Target, a metalloregulator of the ArsR/SmtB transcription factor family from Actinomycetes: MDAPLHRRKAEFFKTLGHPARIRILELLSQRDHAVHELLEQIDIGPSNLSQQLAVLRRHALVVSRRHGNEVLYSLGMPEAARLLEVARSIVEHPDAAGVRLPEADADREHHRPGAPPDGRE

Starting design, a 71-residue minibinder: MSDKEKFKEKLEAFENEEDEDKKFKLFDELVKETKDKDVKKEQFEYAIEKYKEKNSDIYDIFSNLYYIYFN

In silico complex, binder last:
């Protein structure tokens, strides 16, 4: 029996809610990396990194293949890169500090809220 | 219990652990317990061969570590 979609989304975000996993996905959004390259960029140990990659691969967020004597990792889906960009926009949004202008913060009806933050509401 | 038997027992515990936090901790302890480089190499080779074609996660984890430690 499949769980409801909102629960599946919650589990998905729970999986992403780890700083090392976010950083791995950010790096792979830029280009493919071998494991040793990821170790150079992320301040975690080899055993931790290997386990994080396995978790991400299980969820199809990364894919791997052999390249010579090493394993090369790639972003598994382009949607992950876009999700990370949206997340950055949210956490860096001026209004995310909990301060809002007196203007109403209404949803825009017919177009995406993702338009530039120029006064809307 | 011999070091070889201890490794096999802990490897099986790691494989069967379903709680992610505990699983990460078990693996970290498993890897750090052995300081002798030759023994560690034998342990990784055993795990790689045991999980070849059986469990791609564990195989990948140890294959990456083998490369990092011994390549």

The site centered on a largely helical stretch of the target from Pro46 to Arg58, together with Arg21, Val35, Leu39 and residues from Asn69 to Tyr73. The binder met it with helix 2, which carried Glu20, Phe24, Phe27 and Asp28, and helix 4, which supplied contacts from Asp57 to Ile68. All structures and all changes in binding described here were computed, and none was checked by experiment. Each trial made replacements in the parent, meaning the best binder up to that point.

The first trial, p.Phe14Leu, left the modelled interaction about the same. In helix 1, Phe14 had only grazed the target's Gln51, and leucine made no lasting contact. The binder's Phe27 also lost its contact with target Ser47. The parent was retained.

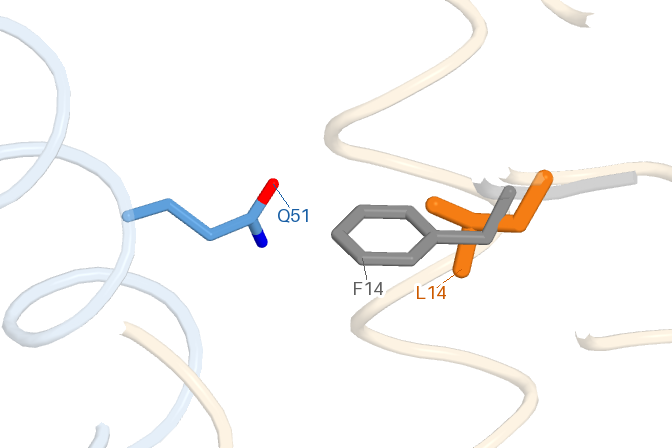
The p.Phe14Leu replacement beside Gln51, with the old side chain in gray, the new one in orange and the target in blue. Here and below, any dashes link polar atoms that lie close in one sampled model; the description keeps to bonds found in a majority of the models.

With p.Phe24Trp, the design was expected to be a weaker binder. Phe24 had rested against target Asn48, Gln51, Gln52 and Val55, with a backbone hydrogen bond to Gln51. Tryptophan kept only the packing with Gln51 and Val55. The binder's Glu20 switched its salt bridge from target Arg21 to Arg58, and its Ile61 lost target Ser50 and Gln51, suggesting that the larger ring disturbed the seating of both helices.

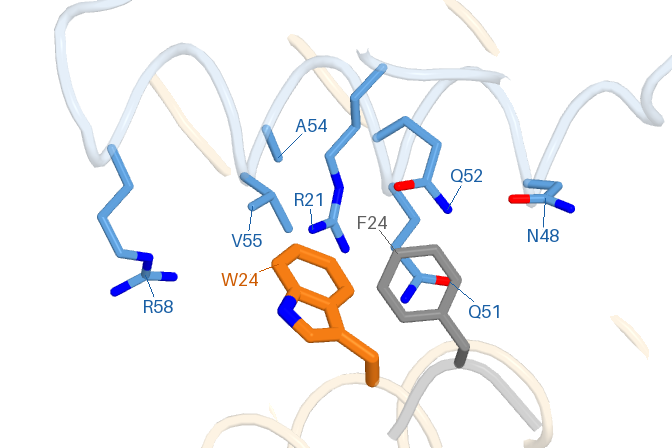
The p.Phe24Trp replacement among target Arg21, Asn48, Gln51, Gln52, Ala54, Val55 and Arg58.

The modelled interaction got weaker with p.Lys23Arg + p.Tyr59Phe. Lys23 in helix 2 had brushed target Gln51, whereas arginine put its positive charge near target Arg58. In helix 4, Tyr59 had a marginal contact with target Arg66 that phenylalanine did not sustain. Charge repulsion was a plausible cause, although the replacements were not tested separately.

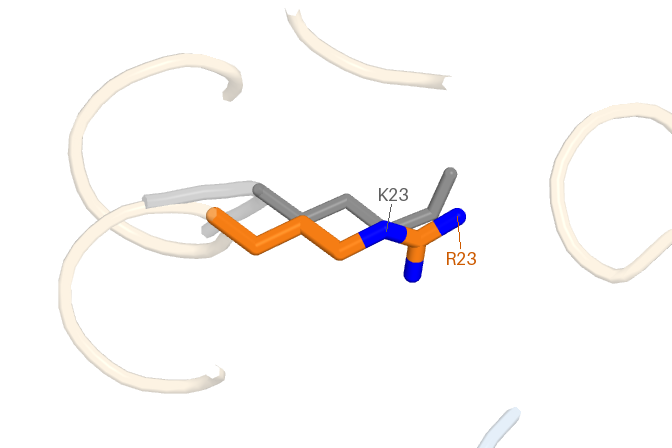
The p.Lys23Arg replacement, with no target residue near enough to be drawn.

The pair p.Val31Ile + p.Leu65Tyr was also expected to give a weaker binder. Position 31 in helix 2 only skimmed target Ser47, before and after. In helix 4, Tyr65 preserved the leucine's contacts with target Pro46 and Ser47 and added a backbone hydrogen bond with Ser50, while the binder's Ser56 gained hydrogen bonding to target Arg57. These gains did not explain the outcome.

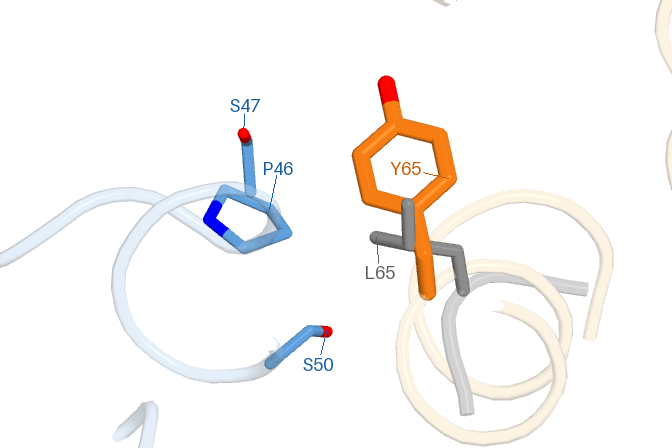
The p.Leu65Tyr replacement beside target Pro46, Ser47 and Ser50.

After p.Phe24Gln, the modelled interaction was far weaker. The variant could not be placed reliably on the target, so its contacts were unknown. A flexible polar amide was presumably a poor substitute for the nonpolar surface that phenylalanine had laid against target Asn48, Gln51, Gln52 and Val55.

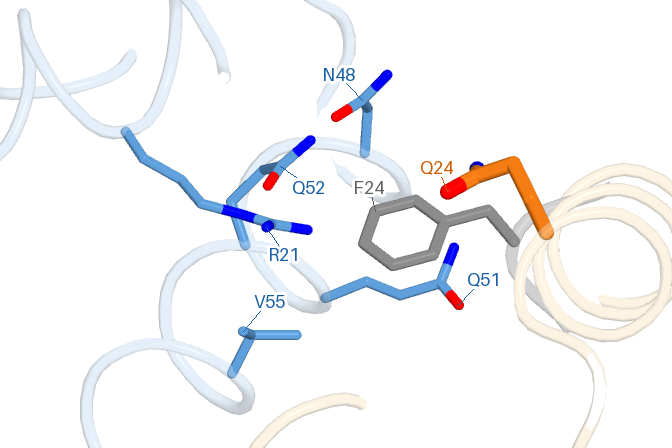
The p.Phe24Gln variant laid onto the parent's pose, near target Arg21, Asn48, Gln51, Gln52 and Val55.

A far weaker binder was likewise expected from p.Phe24Val + p.Asp28Asn, and its position on the target was again uncertain. The pair removed the aromatic ring at position 24 and the charge of Asp28, which had been hydrogen-bonded to target Ser47. The loss could not be assigned to either replacement, and the starting design remained the parent.

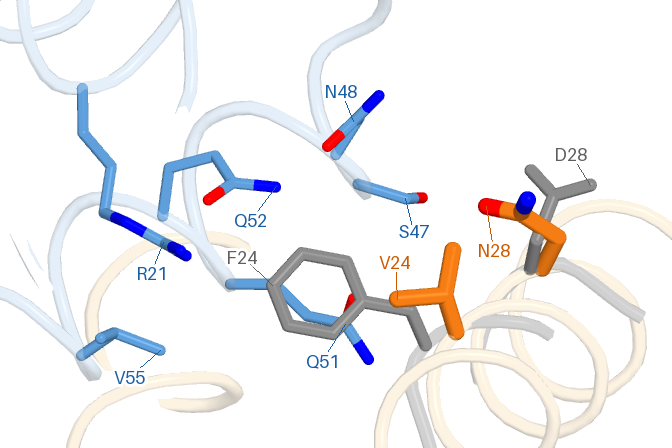
The p.Phe24Val + p.Asp28Asn replacements near target Arg21, Ser47, Asn48, Gln51, Gln52 and Val55.

With p.Ile61Val + p.Tyr67Leu, both in helix 4, the modelled interaction got stronger. Val61 held the isoleucine's contacts with target Ser50 and Gln51 but gave up Ala54. Tyr67 had lain against target Asn69 and Glu70, whereas leucine met target Val71. That pairing of aliphatic side chains may have helped, but the credit belonged to the replacements jointly. Both were carried forward.

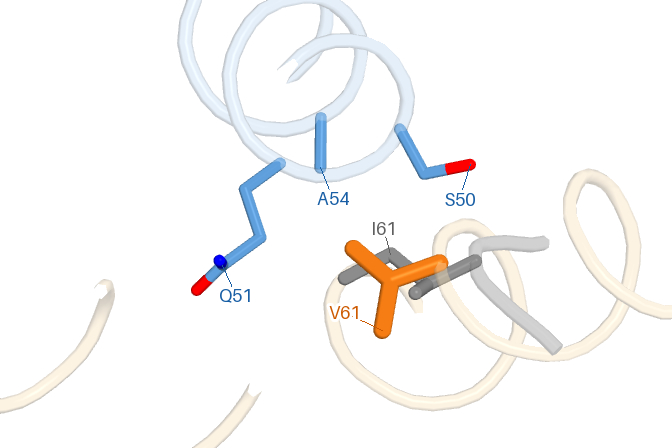
The p.Ile61Val replacement beside target Ser50, Gln51 and Ala54.

The replacement p.Phe27Leu was expected to make a stronger binder still. Leucine touched target Ser47 and Gln51, as phenylalanine had. Elsewhere, the binder's Phe14 settled against target Gln51 and its Leu65 against Ser50, while its Phe24 lost Val55. The smaller side chain may have let neighboring residues fit the target helix more closely. This variant became the parent.

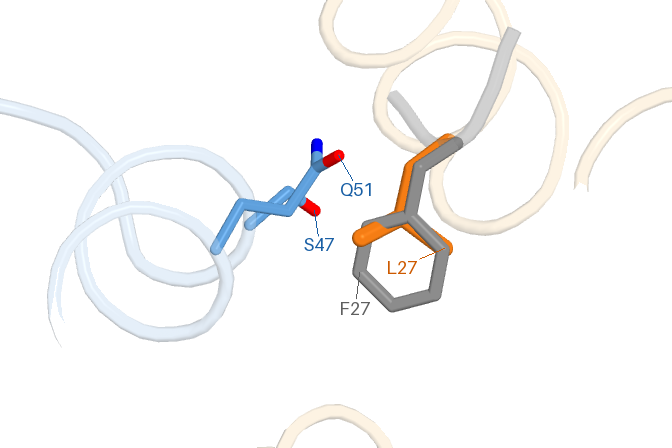
The p.Phe27Leu replacement beside target Ser47 and Gln51.

Next, p.Glu20Asp weakened the modelled interaction. Glu20 had formed a salt bridge with target Arg21, but aspartate made only a glancing contact with target Arg58. The charge was unchanged, so the likely problem was reach, aspartate being one methylene group shorter.

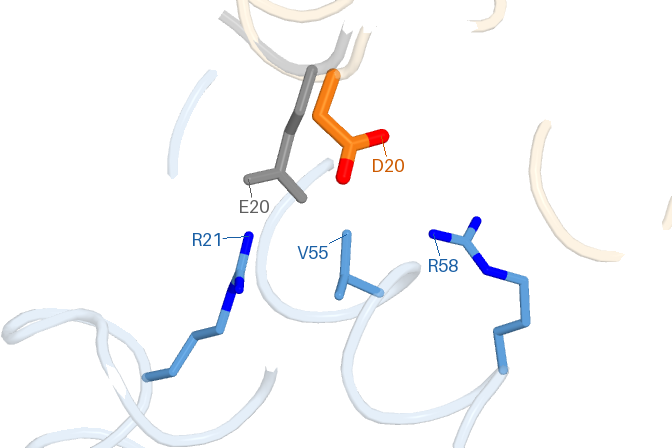
The p.Glu20Asp replacement near target Arg21, Val55 and Arg58.

At the same position, p.Glu20Arg was expected to yield a far weaker binder. In place of the salt bridge, a positive side chain now stood close to target Arg21. Turning attraction into repulsion would account for a greater penalty than shortening the acid had incurred.

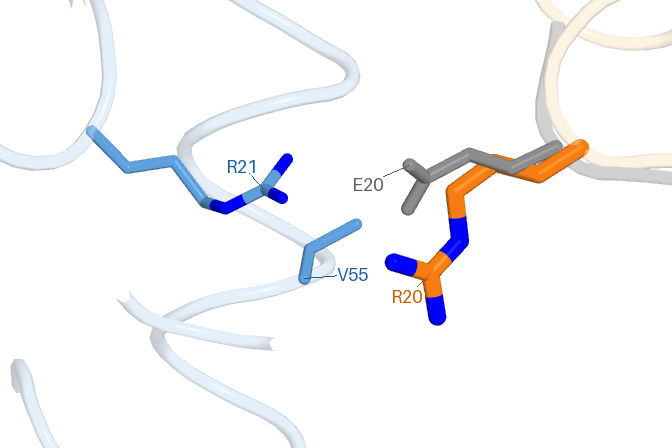
The p.Glu20Arg replacement near target Arg21 and Val55.

The combination p.Asp3Asn + p.Glu20Asp made the modelled interaction weaker. Position 3, in helix 1, had no persistent contact with the target as either residue. Asp20 lightly touched target Arg21 without forming the salt bridge, in keeping with the result for aspartate alone. Glu20 stayed in the parent.

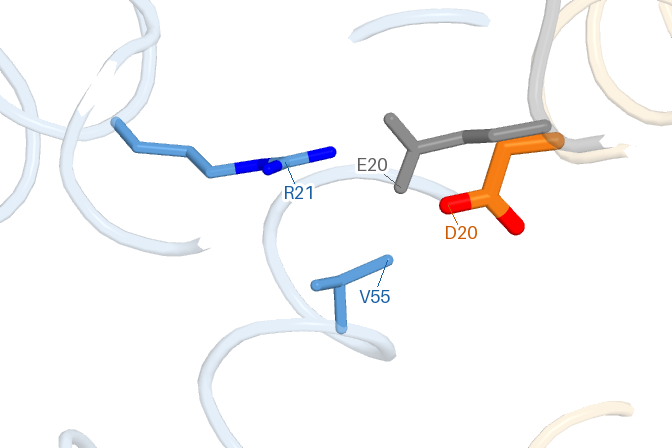
The p.Glu20Asp replacement, here made together with p.Asp3Asn, near target Arg21 and Val55.

With p.Asp3Asn + p.Phe24Val, the design was expected to be a stronger binder, and it became the parent. Asn3 remained clear of the target. Val24 kept the contacts with target Asn48 and Gln51 but lost Gln52 and the backbone hydrogen bond. The binder's Lys23 now leaned on target Gln51 and its Asp28 on Ser47, while its Leu27 lost Gln51 and its Tyr69 lost Pro46. These shifts offered no clear explanation, and neither replacement was tested alone. Valine had fared very differently alongside p.Asp28Asn in the starting design, so its effect may have depended on Asp28 or on the replacements adopted since.

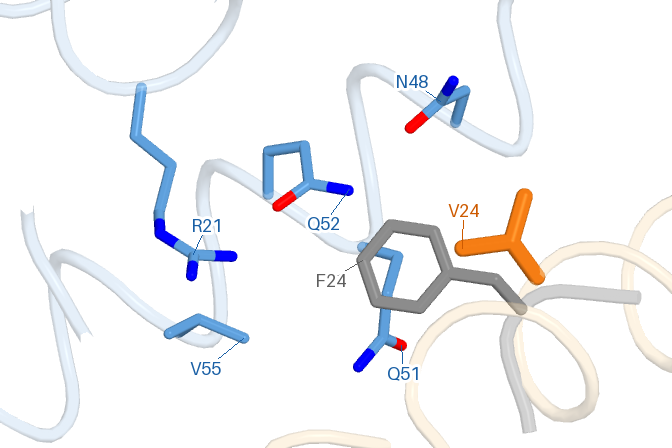
The p.Phe24Val replacement among target Arg21, Asn48, Gln51, Gln52 and Val55.

The modelled interaction became weaker with p.Asp57Tyr + p.Asn71Ser. In helix 4, Asp57 had formed a salt bridge with target Arg58; tyrosine instead hydrogen-bonded to Gln51 and lay against Ala54 and Val55. The binder's terminal Asn71 had hydrogen-bonded to the backbone of target Asn69, a residue that serine scarcely reached. Contacts also shifted along helix 2. The new interactions apparently did not repay the lost salt bridge and hydrogen bond, though either loss could have dominated.

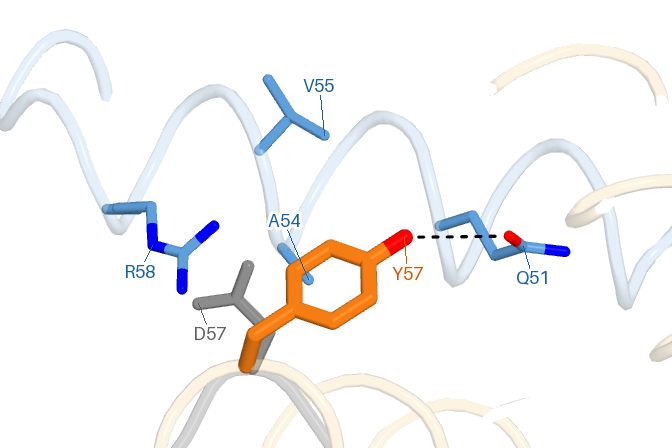
The p.Asp57Tyr replacement beside target Gln51, Ala54, Val55 and Arg58.

A stronger binder was expected from p.Leu67Val. Valine maintained the contact with target Val71 and gained a backbone hydrogen bond with target His36, while the binder's Asn64 came to rest against target Ser50. Because valine's side chain cannot form hydrogen bonds, its compact shape probably helped by letting the end of helix 4 approach more closely. The replacement was kept.

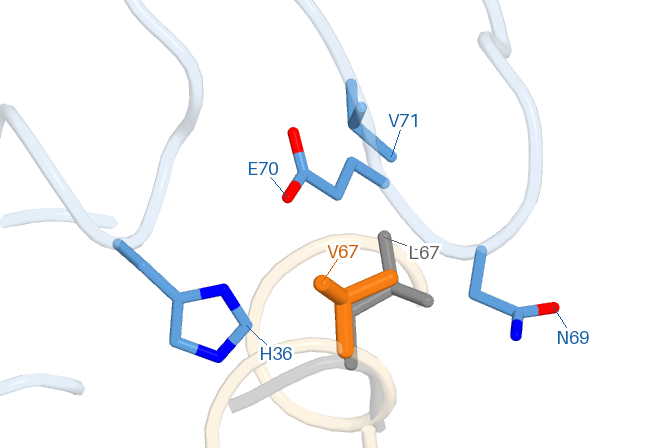
The p.Leu67Val replacement near target His36, Asn69, Glu70 and Val71.

The replacement p.Leu27Ala gave a weaker modelled interaction. Leucine had sat against target Ser47, which alanine hardly reached. The binder's Asp28 also lost its packing with Ser47, although its Asp57 gained a contact with target Ala54. Position 27 thus seemed to need intermediate bulk, since leucine had outperformed both phenylalanine and alanine.

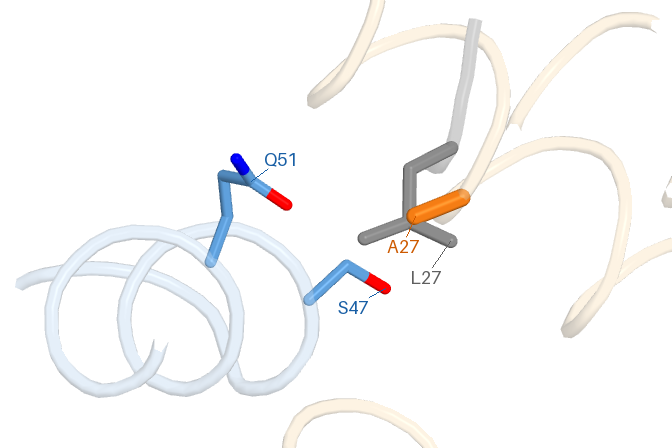
The p.Leu27Ala replacement beside target Ser47 and Gln51.

With p.Phe14Met, the modelled interaction was essentially unchanged. Phe14 had been at the very edge of contact with target Gln51, and methionine made no lasting contact. The binder's Asp57 gained target Ala54, while its Asn71 lost the hydrogen bond to target Asn69. As with leucine earlier, position 14 appeared to matter little, and the parent was retained.

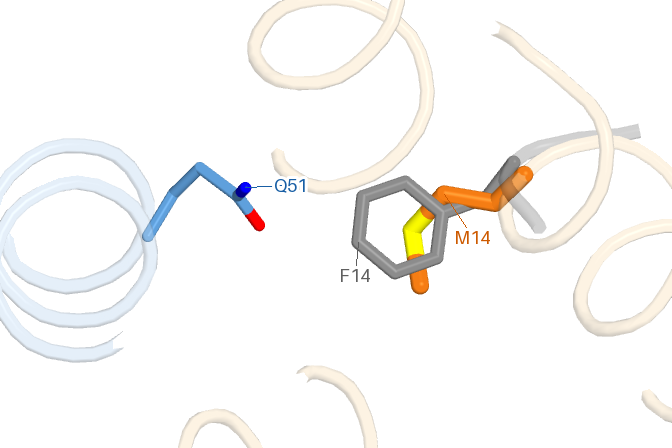
The p.Phe14Met replacement beside target Gln51.

The best design overall was therefore the one produced by p.Leu67Val. Relative to the start it carried p.Asp3Asn + p.Phe24Val + p.Phe27Leu + p.Ile61Val + p.Tyr67Val. Its interface was predicted with confidence, and it was expected to be a far stronger binder than the starting design.

Final design: MSNKEKFKEKLEAFENEEDEDKKVKLLDELVKETKDKDVKKEQFEYAIEKYKEKNSDIYDVFSNLYVIYFN

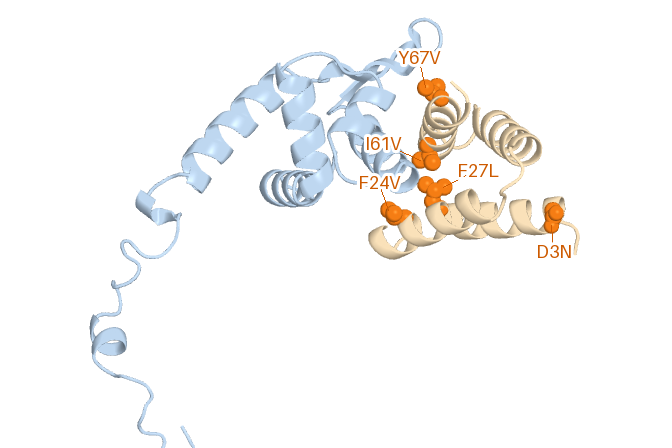
The whole final complex, with the target in pale blue, the binder in pale orange and the side chains that differ from the start as orange spheres.

For this target, the predictions favored compact nonpolar side chains flanked by acids that could reach its arginines. On binder helix 2, this meant a full-length glutamate at position 20 for target Arg21 and leucine at 27 for Ser47. Valine at 24 faced target Asn48 and Gln51, although it was favored only in combination and with Asp28 present. On helix 4, the preferred design had valine at 61 against target Ser50 and Gln51, also adopted as part of a pair, and valine at 67 beside target His36 and Val71.

That design also preserved the salt bridges from binder Asp57 to target Arg58 and from binder Asp60 to target Arg57, and the hydrogen bonds from binder Asn64 to target Tyr73 and from binder Asn71 to target Asn69. Its Leu65, Ile68 and Tyr69 covered target Pro46, with Ile68 extending to Val35 and Leu39. Of these, positions 60, 64, 68 and 69 were never varied. The predictions argued against positive charge near the target's arginines, a shortened acid at binder position 20, tryptophan or glutamine at 24, and a side chain as small as alanine at 27.